User: The target is the reverse transcriptase zinc-binding domain-containing protein from Acorus, possibly just one domain of it.

Target sequence: MRSQEGNSLLANRKPILYTWKLPCKIKIFLWLVLQGQLLTKVYRAKWRPSELMNCALCGEMPESIEHLLLTCHRAVRFWDRFGTMAGFRCQFHNLNELWEVMFERLIQGEKSIQARFWCIVVPADLWALWRARNALIFRNQTFYMENLWEDSLFLLKDWGRYLVGARTFVTLVSYK

Starting minibinder: MKKLQRSLEIGLEYFIANEDDPDDVEIGKNIFSRFKRIKREAKNGMDPDDVIDLMDEFLYLLE

The predicted pose of the binder on its target:
Amino acid sequence: MRSQEGNSLLANRKPILYTWKLPCKIKIFLWLVLQGQLLTKVYRAKWRPSELMNCALCGEMPESIEHLLLTCHRAVRFWDRFGTMAGFRCQFHNLNELWEVMFERLIQGEKSIQARFWCIVVPADLWALWRARNALIFRNQTFYMENLWEDSLFLLKDWGRYLVGARTFVTLVSYK
Amino acid sequence: MKKLQRSLEIGLEYFIANEDDPDDVEIGKNIFSRFKRIKREAKNGMDPDDVIDLMDEFLYLLE
């Protein structure tokens, strides 16, 4: 559920978005997710009422943004595996919970290794889920959890050049 | 659809204006140019179903 407080938090956090050291395309993706405007099948159905809305990952539920990224059983397994490896709670029921955790960590800024970690991990995981979804729809690829996991670790390693703490985490997770 | 296009325009302008890396600025400008082409085609009477397909492709090619 998106609340009045969530919108106020976003408005007050726009200057902090300058400190996001991610590729422009990822920032745009995150912006659309934050606005609730990622073009999932549920969102597309507004203009194509006959379109099948079943989630590309599971085939069982309508593909809303929150379903695809957070509550789909395949997304839940992905986040749960990540939470186990990272030692953090990574189960979110809606986008507001996710953004509150991420923005709270961003306020802690450059001084906290945990804040730098969340600045990379959450975007990488969301992006990896989006890419896995697109591979199913546009490239006719089969979903494999290991591919999703390996893709997320690759993104963490690649983007970790922007943040020391994220690189250290990727090194640690890679040896487990 | 107009709300999505407006959000994309605001976000792209904001992040391009605030990006320090010149290579990322150039990438962002290319993304913006592709978006502006889609917006122009939609304004010129393109079938709404085709606009949706172009937006899907645009968002997919962000990969």

Every structure and binding outcome here is computed rather than measured.

Does E19R+L59K disrupt the binder's association with the target?

Advisor: Yes, association is predicted to suffer. Binder loop residue Glu19 reverses charge and Leu59 in helix 3 gains one, but neither sequence docks reliably, so contacts cannot explain the result. The starting design remains the parent sequence.

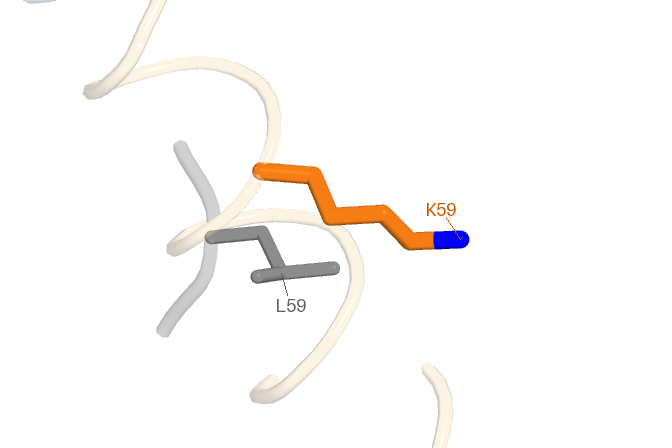
Close-up of L59K (old side chain gray, new orange, target residues blue wherever drawn), with the old binder laid onto the new pose and no target residue in range. In every panel, a dashed line is a polar contact in that particular model; a bond that most other predictions lack is treated as absent in the text.

User: Should I expect E19Y+L62D to leave binding intact, or change it?

Advisor: Change it, for the worse, by prediction. The binder's loop trades an acid for an aromatic ring, and helix 3 trades a leucine for an acid. There is still no trustworthy pose to interpret, and both replacements are dropped.

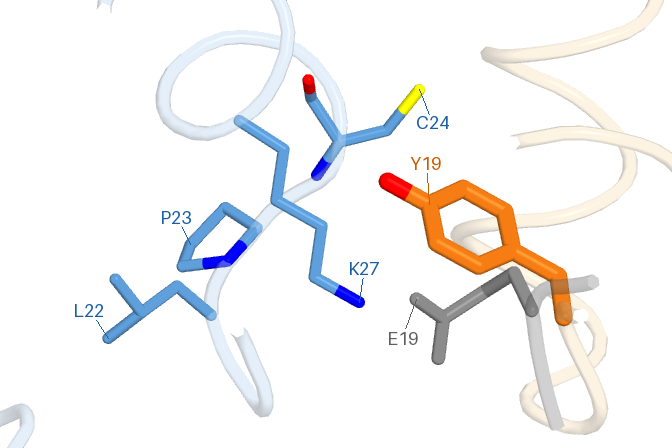
Close-up of E19Y with target Leu22, Pro23, Cys24 and Lys27.

User: Is R6E favourable or unfavourable for binding?

Advisor: Strongly favourable in the predictions, and this variant becomes the parent sequence. The binder now docks convincingly, yet its Glu6, in helix 1, has no stable contact with the target. The benefit is probably indirect, perhaps from a better charge match to a site rich in lysine and arginine.

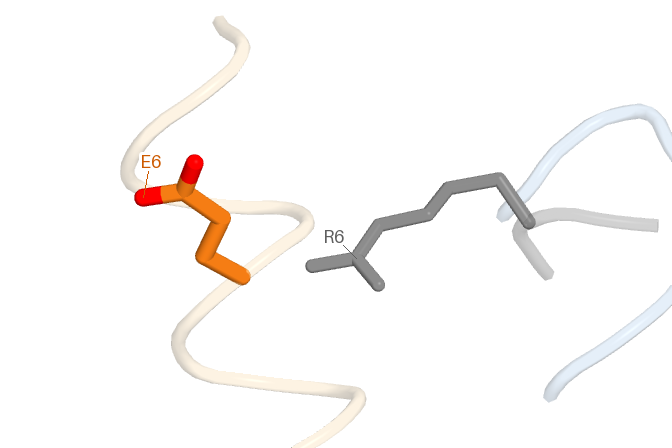
Close-up of R6E, with the old binder laid onto the new pose and no target residue in range.

User: Is F15Q+I31F an upgrade?

Advisor: No, a predicted downgrade, so it is discarded. In helix 1, binder Phe15 lies against target Leu17, Tyr18 and Lys27; Gln15 instead touches Cys24 and hydrogen-bonds to Lys27 and the Leu22 backbone. In helix 2, binder Phe31 keeps Ile31's contact with target Ile28 but loses Lys25. The pose shifts, and binder Glu19 loses its salt bridge to target Lys27. The new polar bonds apparently fail to repay these losses.

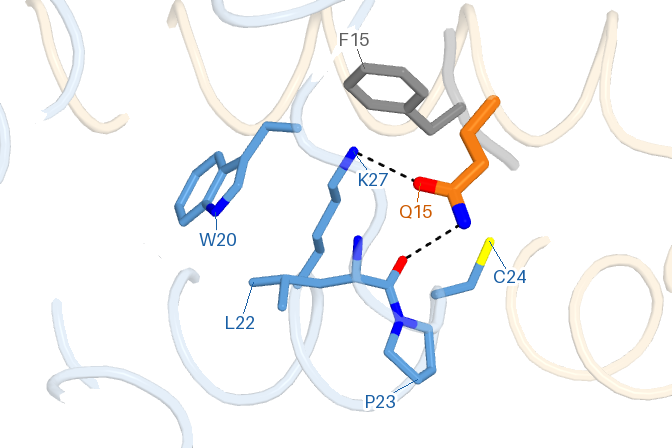
Close-up of F15Q with target Trp20, Leu22, Pro23, Cys24 and Lys27, the old binder laid onto the new pose.

User: Does L62E disrupt association?

Advisor: Yes, severely in the model, and the parent sequence stands. Binder Leu62 makes a backbone hydrogen bond to target Trp130, whereas Glu62 holds no lasting contact. The binder shifts and loses contacts with target Pro23 and Cys24. Glutamate has the same backbone, so leucine's nonpolar side chain presumably helps seat this end of helix 3.

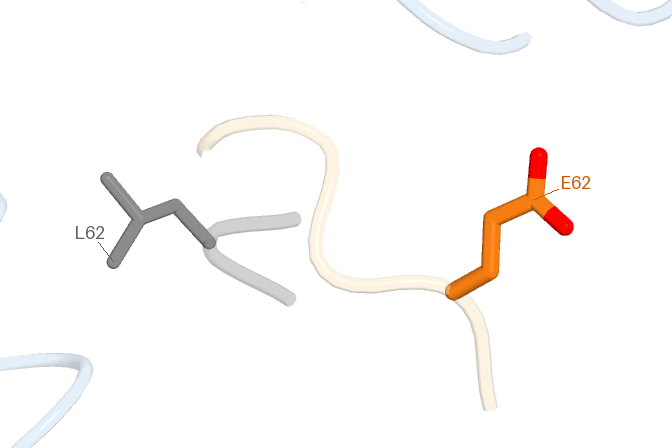
Close-up of L62E, with the old binder laid onto the new pose and no target residue in range.

User: Will F32Y+E63Q leave binding intact, or change it?

Advisor: It is predicted to change it, much for the worse. Binder Phe32 in helix 2 rests on target Trp31, while the terminal Glu63 grazes target Trp127, Arg131 and Asn134. The variant has no reliable pose and is dropped. Burying a hydroxyl or removing a charge could each be costly.

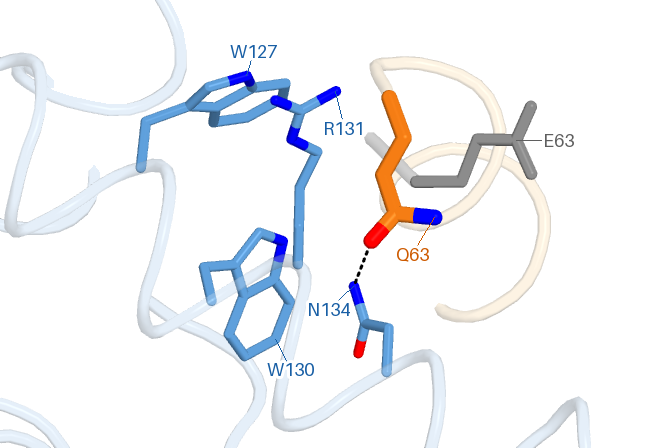
Close-up of E63Q with target Trp127, Trp130, Arg131 and Asn134.

User: State whether V25I is favourable or unfavourable.

Advisor: Very unfavourable, as computed, so it is not kept. Binder Val25 in helix 2 only brushes target Cys24, and Ile25 loses even that. Binder Ile16 also leaves target Cys24, and binder Asp24 leaves target Pro23. The extra methyl group may crowd this corner, though such small contact changes hardly explain so large a drop.

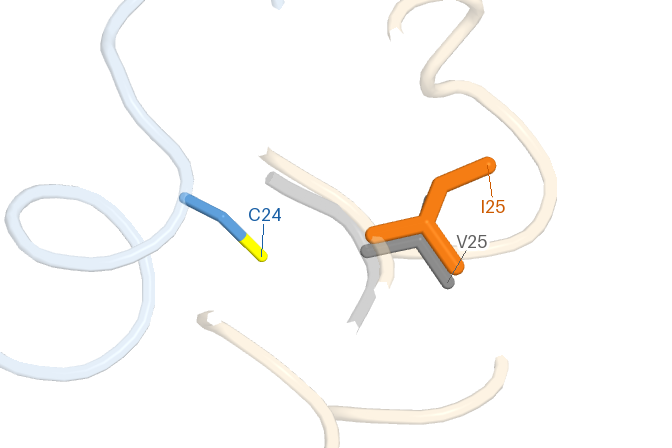
Close-up of V25I with target Cys24.

User: Is I16L an upgrade?

Advisor: No, more of a predicted sidegrade. Binder Ile16 in helix 1 touches target Cys24 and Ile28, and Leu16 keeps only Cys24. New contacts from binder Leu4 to target Gln37 and binder Asn18 to target Tyr18 may compensate. The parent sequence retains isoleucine.

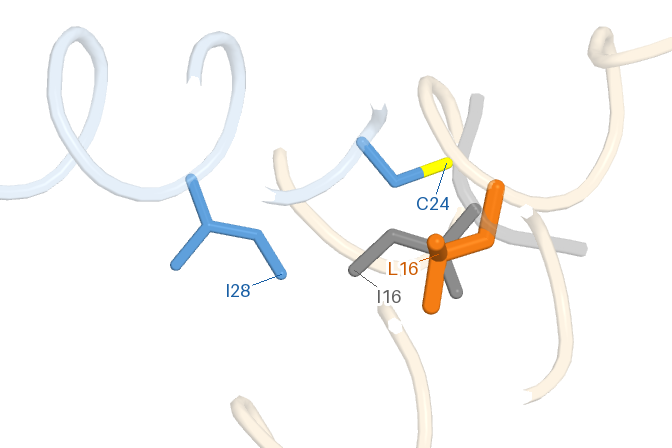
Close-up of I16L with target Cys24 and Ile28.

User: Does F35Q+I52V disrupt association?

Advisor: Yes, heavily by prediction, and neither replacement stays. Binder Phe35 in helix 2 covers target Leu32, Gln37 and Leu39, while binder Ile52 in helix 3 meets target Arg44, Trp47 and Arg48. Both replacements remove nonpolar surface, which may be why the variant no longer docks reliably.

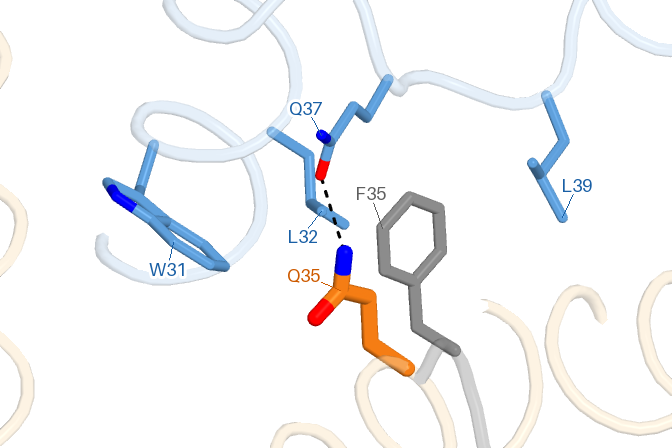
Close-up of F35Q with target Trp31, Leu32, Gln37 and Leu39.

User: Should I expect Q5T+F58L to change binding?

Advisor: Yes, expect a sharp change for the worse; the pair is discarded. Binder Gln5 in helix 1 has no persistent target contact, but Phe58 in helix 3 sits on target Leu32 and Leu39. The variant's pose is uncertain. Losing the ring is a plausible cause, although threonine could also weaken helix 1.

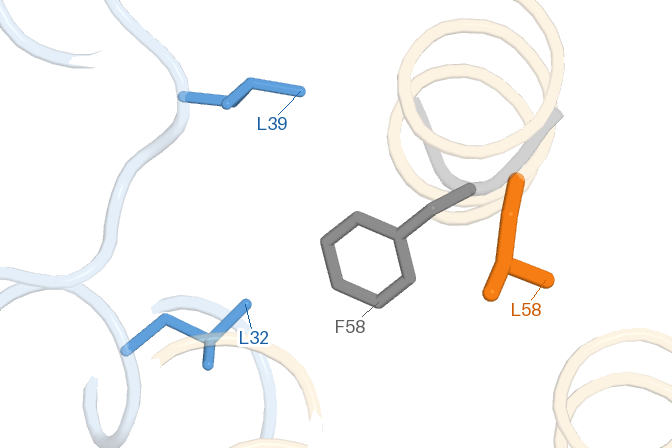
Close-up of F58L with target Leu32 and Leu39.

User: Is L12I+I52W favourable or unfavourable?

Advisor: Favourable in the model, and it becomes the parent sequence. Binder Ile12 in helix 1 preserves Leu12's contact with target Trp31. Binder Trp52 keeps target Arg44 and Arg48, trades Trp47 for Glu51 and adds a backbone hydrogen bond with Arg44. Binder Leu59 and Leu62 gain target Arg44 and Lys25 respectively, while binder Met55 loses target Tyr43. A broad aromatic ring suits arginine neighbours, but neither replacement can take sole credit.

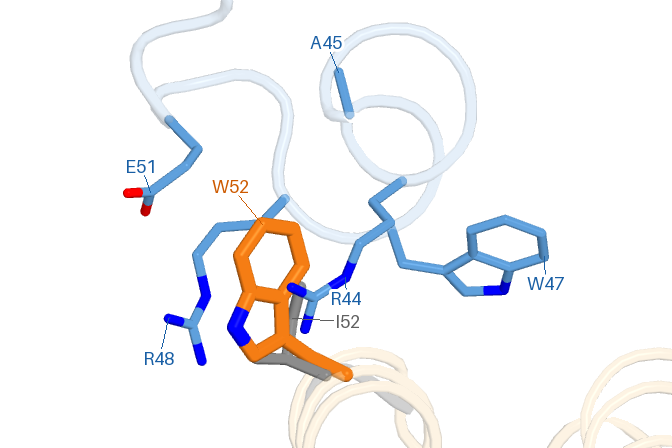
Close-up of I52W with target Arg44, Ala45, Trp47, Arg48 and Glu51.

User: Is S7E+M55W an upgrade?

Advisor: No, a large predicted downgrade, which is dropped. Binder Ser7 in helix 1 makes no steady contact, whereas Met55 in helix 3 fits among target Leu39, Arg44 and Trp47. No dependable pose remains. Rigid tryptophan may not fit where flexible methionine does, though the added acid could contribute.

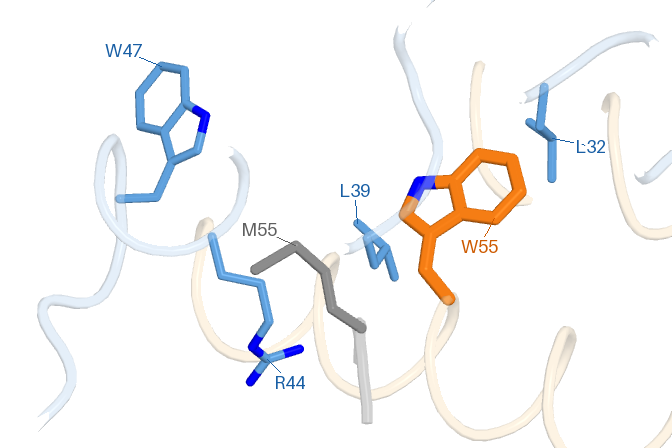
Close-up of M55W with target Leu32, Leu39, Arg44 and Trp47.

User: Does K39Y+L62P disrupt association?

Advisor: Yes, the predicted disruption is severe, so the parent sequence stands. Binder Lys39 in helix 2 skims target Gln37, and binder Leu62 touches target Lys25 besides bonding to Trp130. The variant cannot be placed reliably. Proline removes the leucine side chain and may distort helix 3, but the tyrosine's share is unknown.

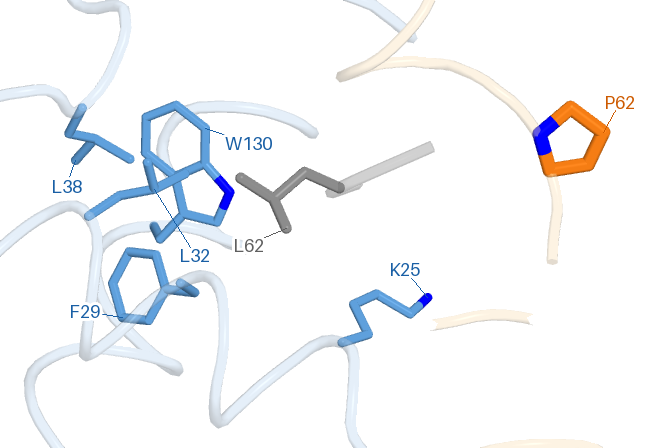
Close-up of L62P with target Lys25, Phe29, Leu32, Leu38 and Trp130, the variant laid onto the earlier design's pose.

User: Will I12V leave binding intact, or change it?

Advisor: Change it, greatly for the worse in the model, so Ile12 stays. Binder Val12 loses the contact with target Trp31 that both leucine and isoleucine make, suggesting that it is a carbon too short. Binder Ile16 also loses target Ile28, and binder Leu62 loses target Lys25.

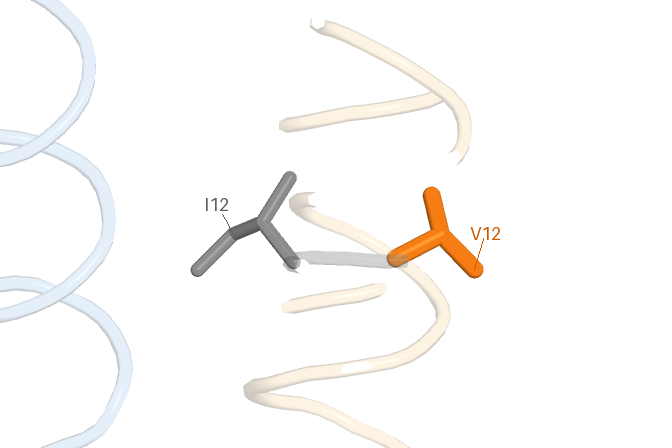
Close-up of I12V, with the old binder laid onto the new pose and no target residue in range.

User: State whether A42Y+P48A is favourable or unfavourable.

Advisor: Neither; it looks neutral in the predictions and is not adopted. Binder Ala42 in helix 2 and Pro48 in helix 3 both touch target Trp47, and neither new residue keeps a stable target contact. The binder takes a different pose, so the tie does not show that the original arrangement tolerates these replacements.

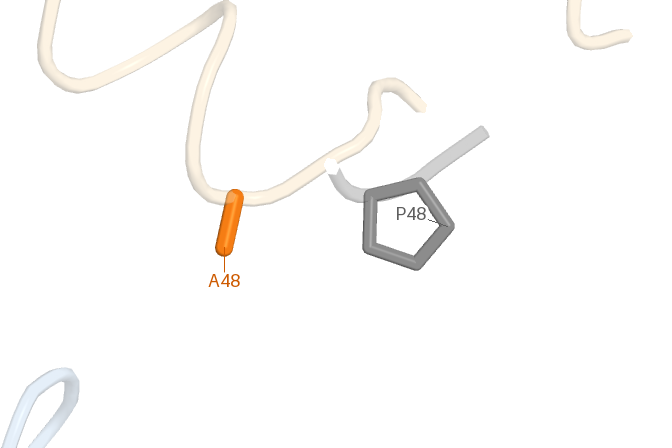
Close-up of P48A, with the old binder laid onto the new pose and no target residue in range.

User: Is I16V+A42Y an upgrade?

Advisor: No, a steep computed downgrade, and it is set aside. Binder Ile16 contacts target Ile28 and binder Ala42 contacts target Trp47, but the variant has no credible pose. Valine may be too short. Tyrosine may also crowd Trp47, since its neutral result alongside P48A involves another pose.

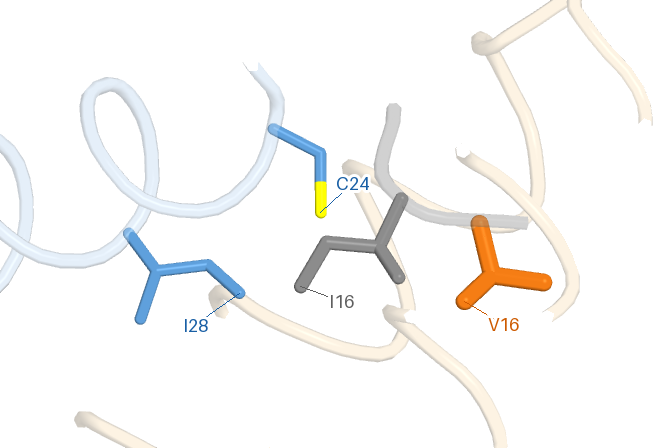
Close-up of I16V with target Cys24 and Ile28.

User: Does I31M+L62D disrupt association?

Advisor: Yes, it is predicted to be badly disrupted, and neither replacement is kept. Binder Ile31 leans on target Lys25 and Ile28, and binder Leu62 engages target Lys25 and Trp130. Reliable docking is lost. An acid may be unwelcome near the target's tryptophan, as L62E suggests, though the methionine could matter too.

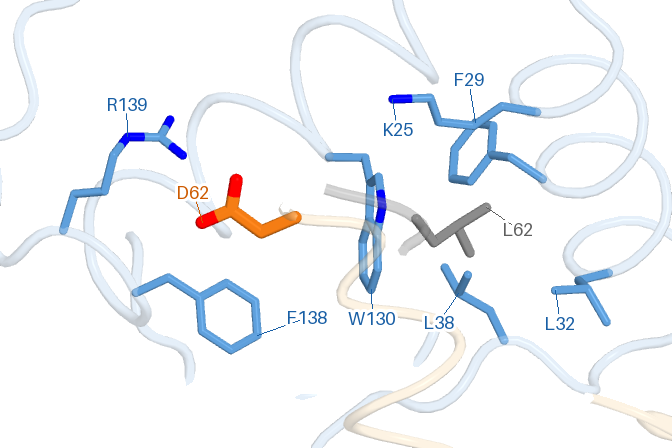
Close-up of L62D with target Lys25, Phe29, Leu32, Leu38, Trp130, Phe138 and Arg139, the variant laid onto the earlier design's pose.

User: Should I expect K39E to leave binding intact, or change it?

Advisor: Leave it intact, by prediction. Binder Glu39 turns lysine's glancing contact with target Gln37 into a hydrogen bond, but binder Tyr60 loses target Phe138 and binder Leu62 loses target Lys25. Glutamine can bond with either charge, which may explain the tolerance. The parent sequence keeps Lys39.

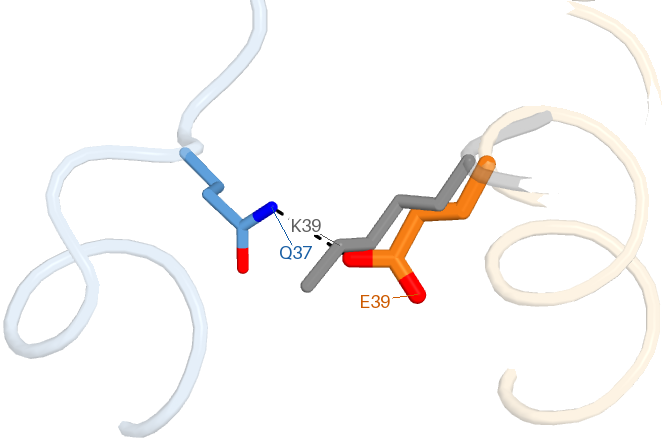
Close-up of K39E with target Gln37.

User: Is L8V+F15L favourable or unfavourable?

Advisor: Favourable, as modelled, and both helix 1 replacements are carried forward. Binder Leu8 only grazes target Trp31 and Gln35; Val8 nestles against Gln35 and Gln37 and makes a backbone hydrogen bond with Trp31. Binder Leu15 keeps Phe15's contact with target Lys27 and exchanges Tyr18 for Leu17, Ile28 and Trp31.

The pose shifts. Binder Ile12 gains target Ile28, binder Lys39 bonds to target Gln37 and binder Met55 regains target Tyr43, while binder Ile16, Phe32 and Phe35 give up contacts. Smaller nonpolar side chains may let helix 1 settle closer, though their separate effects are unknown.

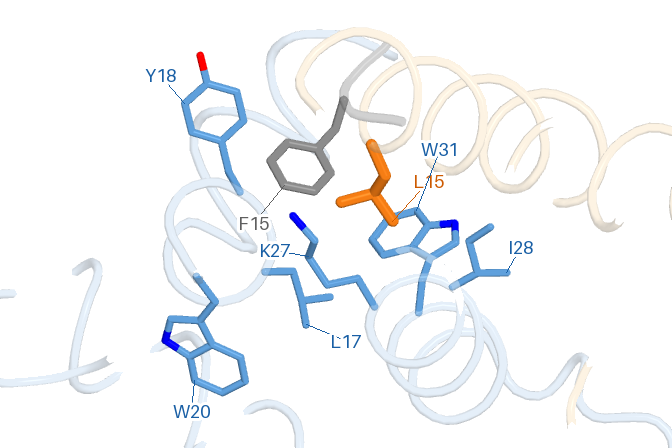
Close-up of F15L with target Leu17, Tyr18, Trp20, Lys27, Ile28 and Trp31.

User: Which design is best overall?

Advisor: The one carrying R6E+L8V+L12I+F15L+I52W. It has a confidently modelled interface and is predicted to bind far better than the start.

Final sequence: MKKLQESVEIGIEYLIANEDDPDDVEIGKNIFSRFKRIKREAKNGMDPDDVWDLMDEFLYLLE

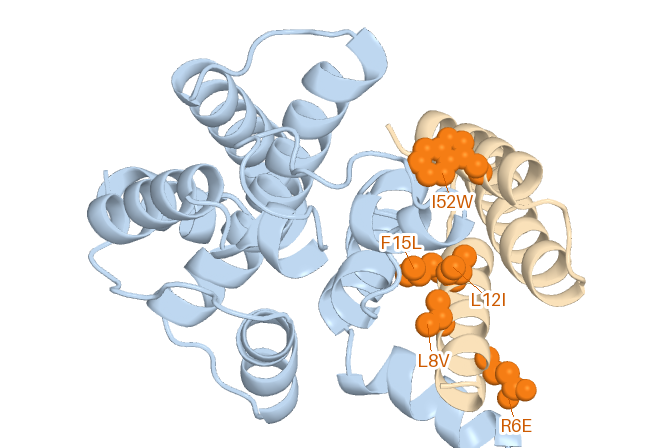
The final complex, with the target pale blue, the binder pale orange and side chains that differ from the start as orange spheres.

User: What does this target want from a binder?

Advisor: The predictions favour nonpolar side chains of well-matched size. On binder helix 1, that means Val8, Ile12 and Leu15 around target Trp31, with the latter two also covering Ile28. Binder Ile31 meets target Lys25 and Ile28, and the rings of binder Phe35 and Phe58 cover target Leu32. On binder helix 3, Trp52 lies against target Arg44 and Arg48, flexible Met55 fits between target Leu39 and Trp47, and Leu59 and Leu62 engage target Trp130.

Acids suit the basic rim: binder Glu19, Asp49, Asp56 and Glu63 form modelled salt bridges with target Lys27, Arg48, Arg44 and Arg139, respectively. Glutamate is also favoured over arginine at binder position 6, despite making no steady contact. Binder position 39 accepts lysine or glutamate, and position 16 isoleucine or leucine.

The clearest things to avoid in the binder, each computed alone, are valine at 12, isoleucine at 25 and glutamate at 62. Paired replacements also caution, less certainly, against glutamine at 15 or 35, leucine at 58, tryptophan at 55, and aspartate or proline at 62.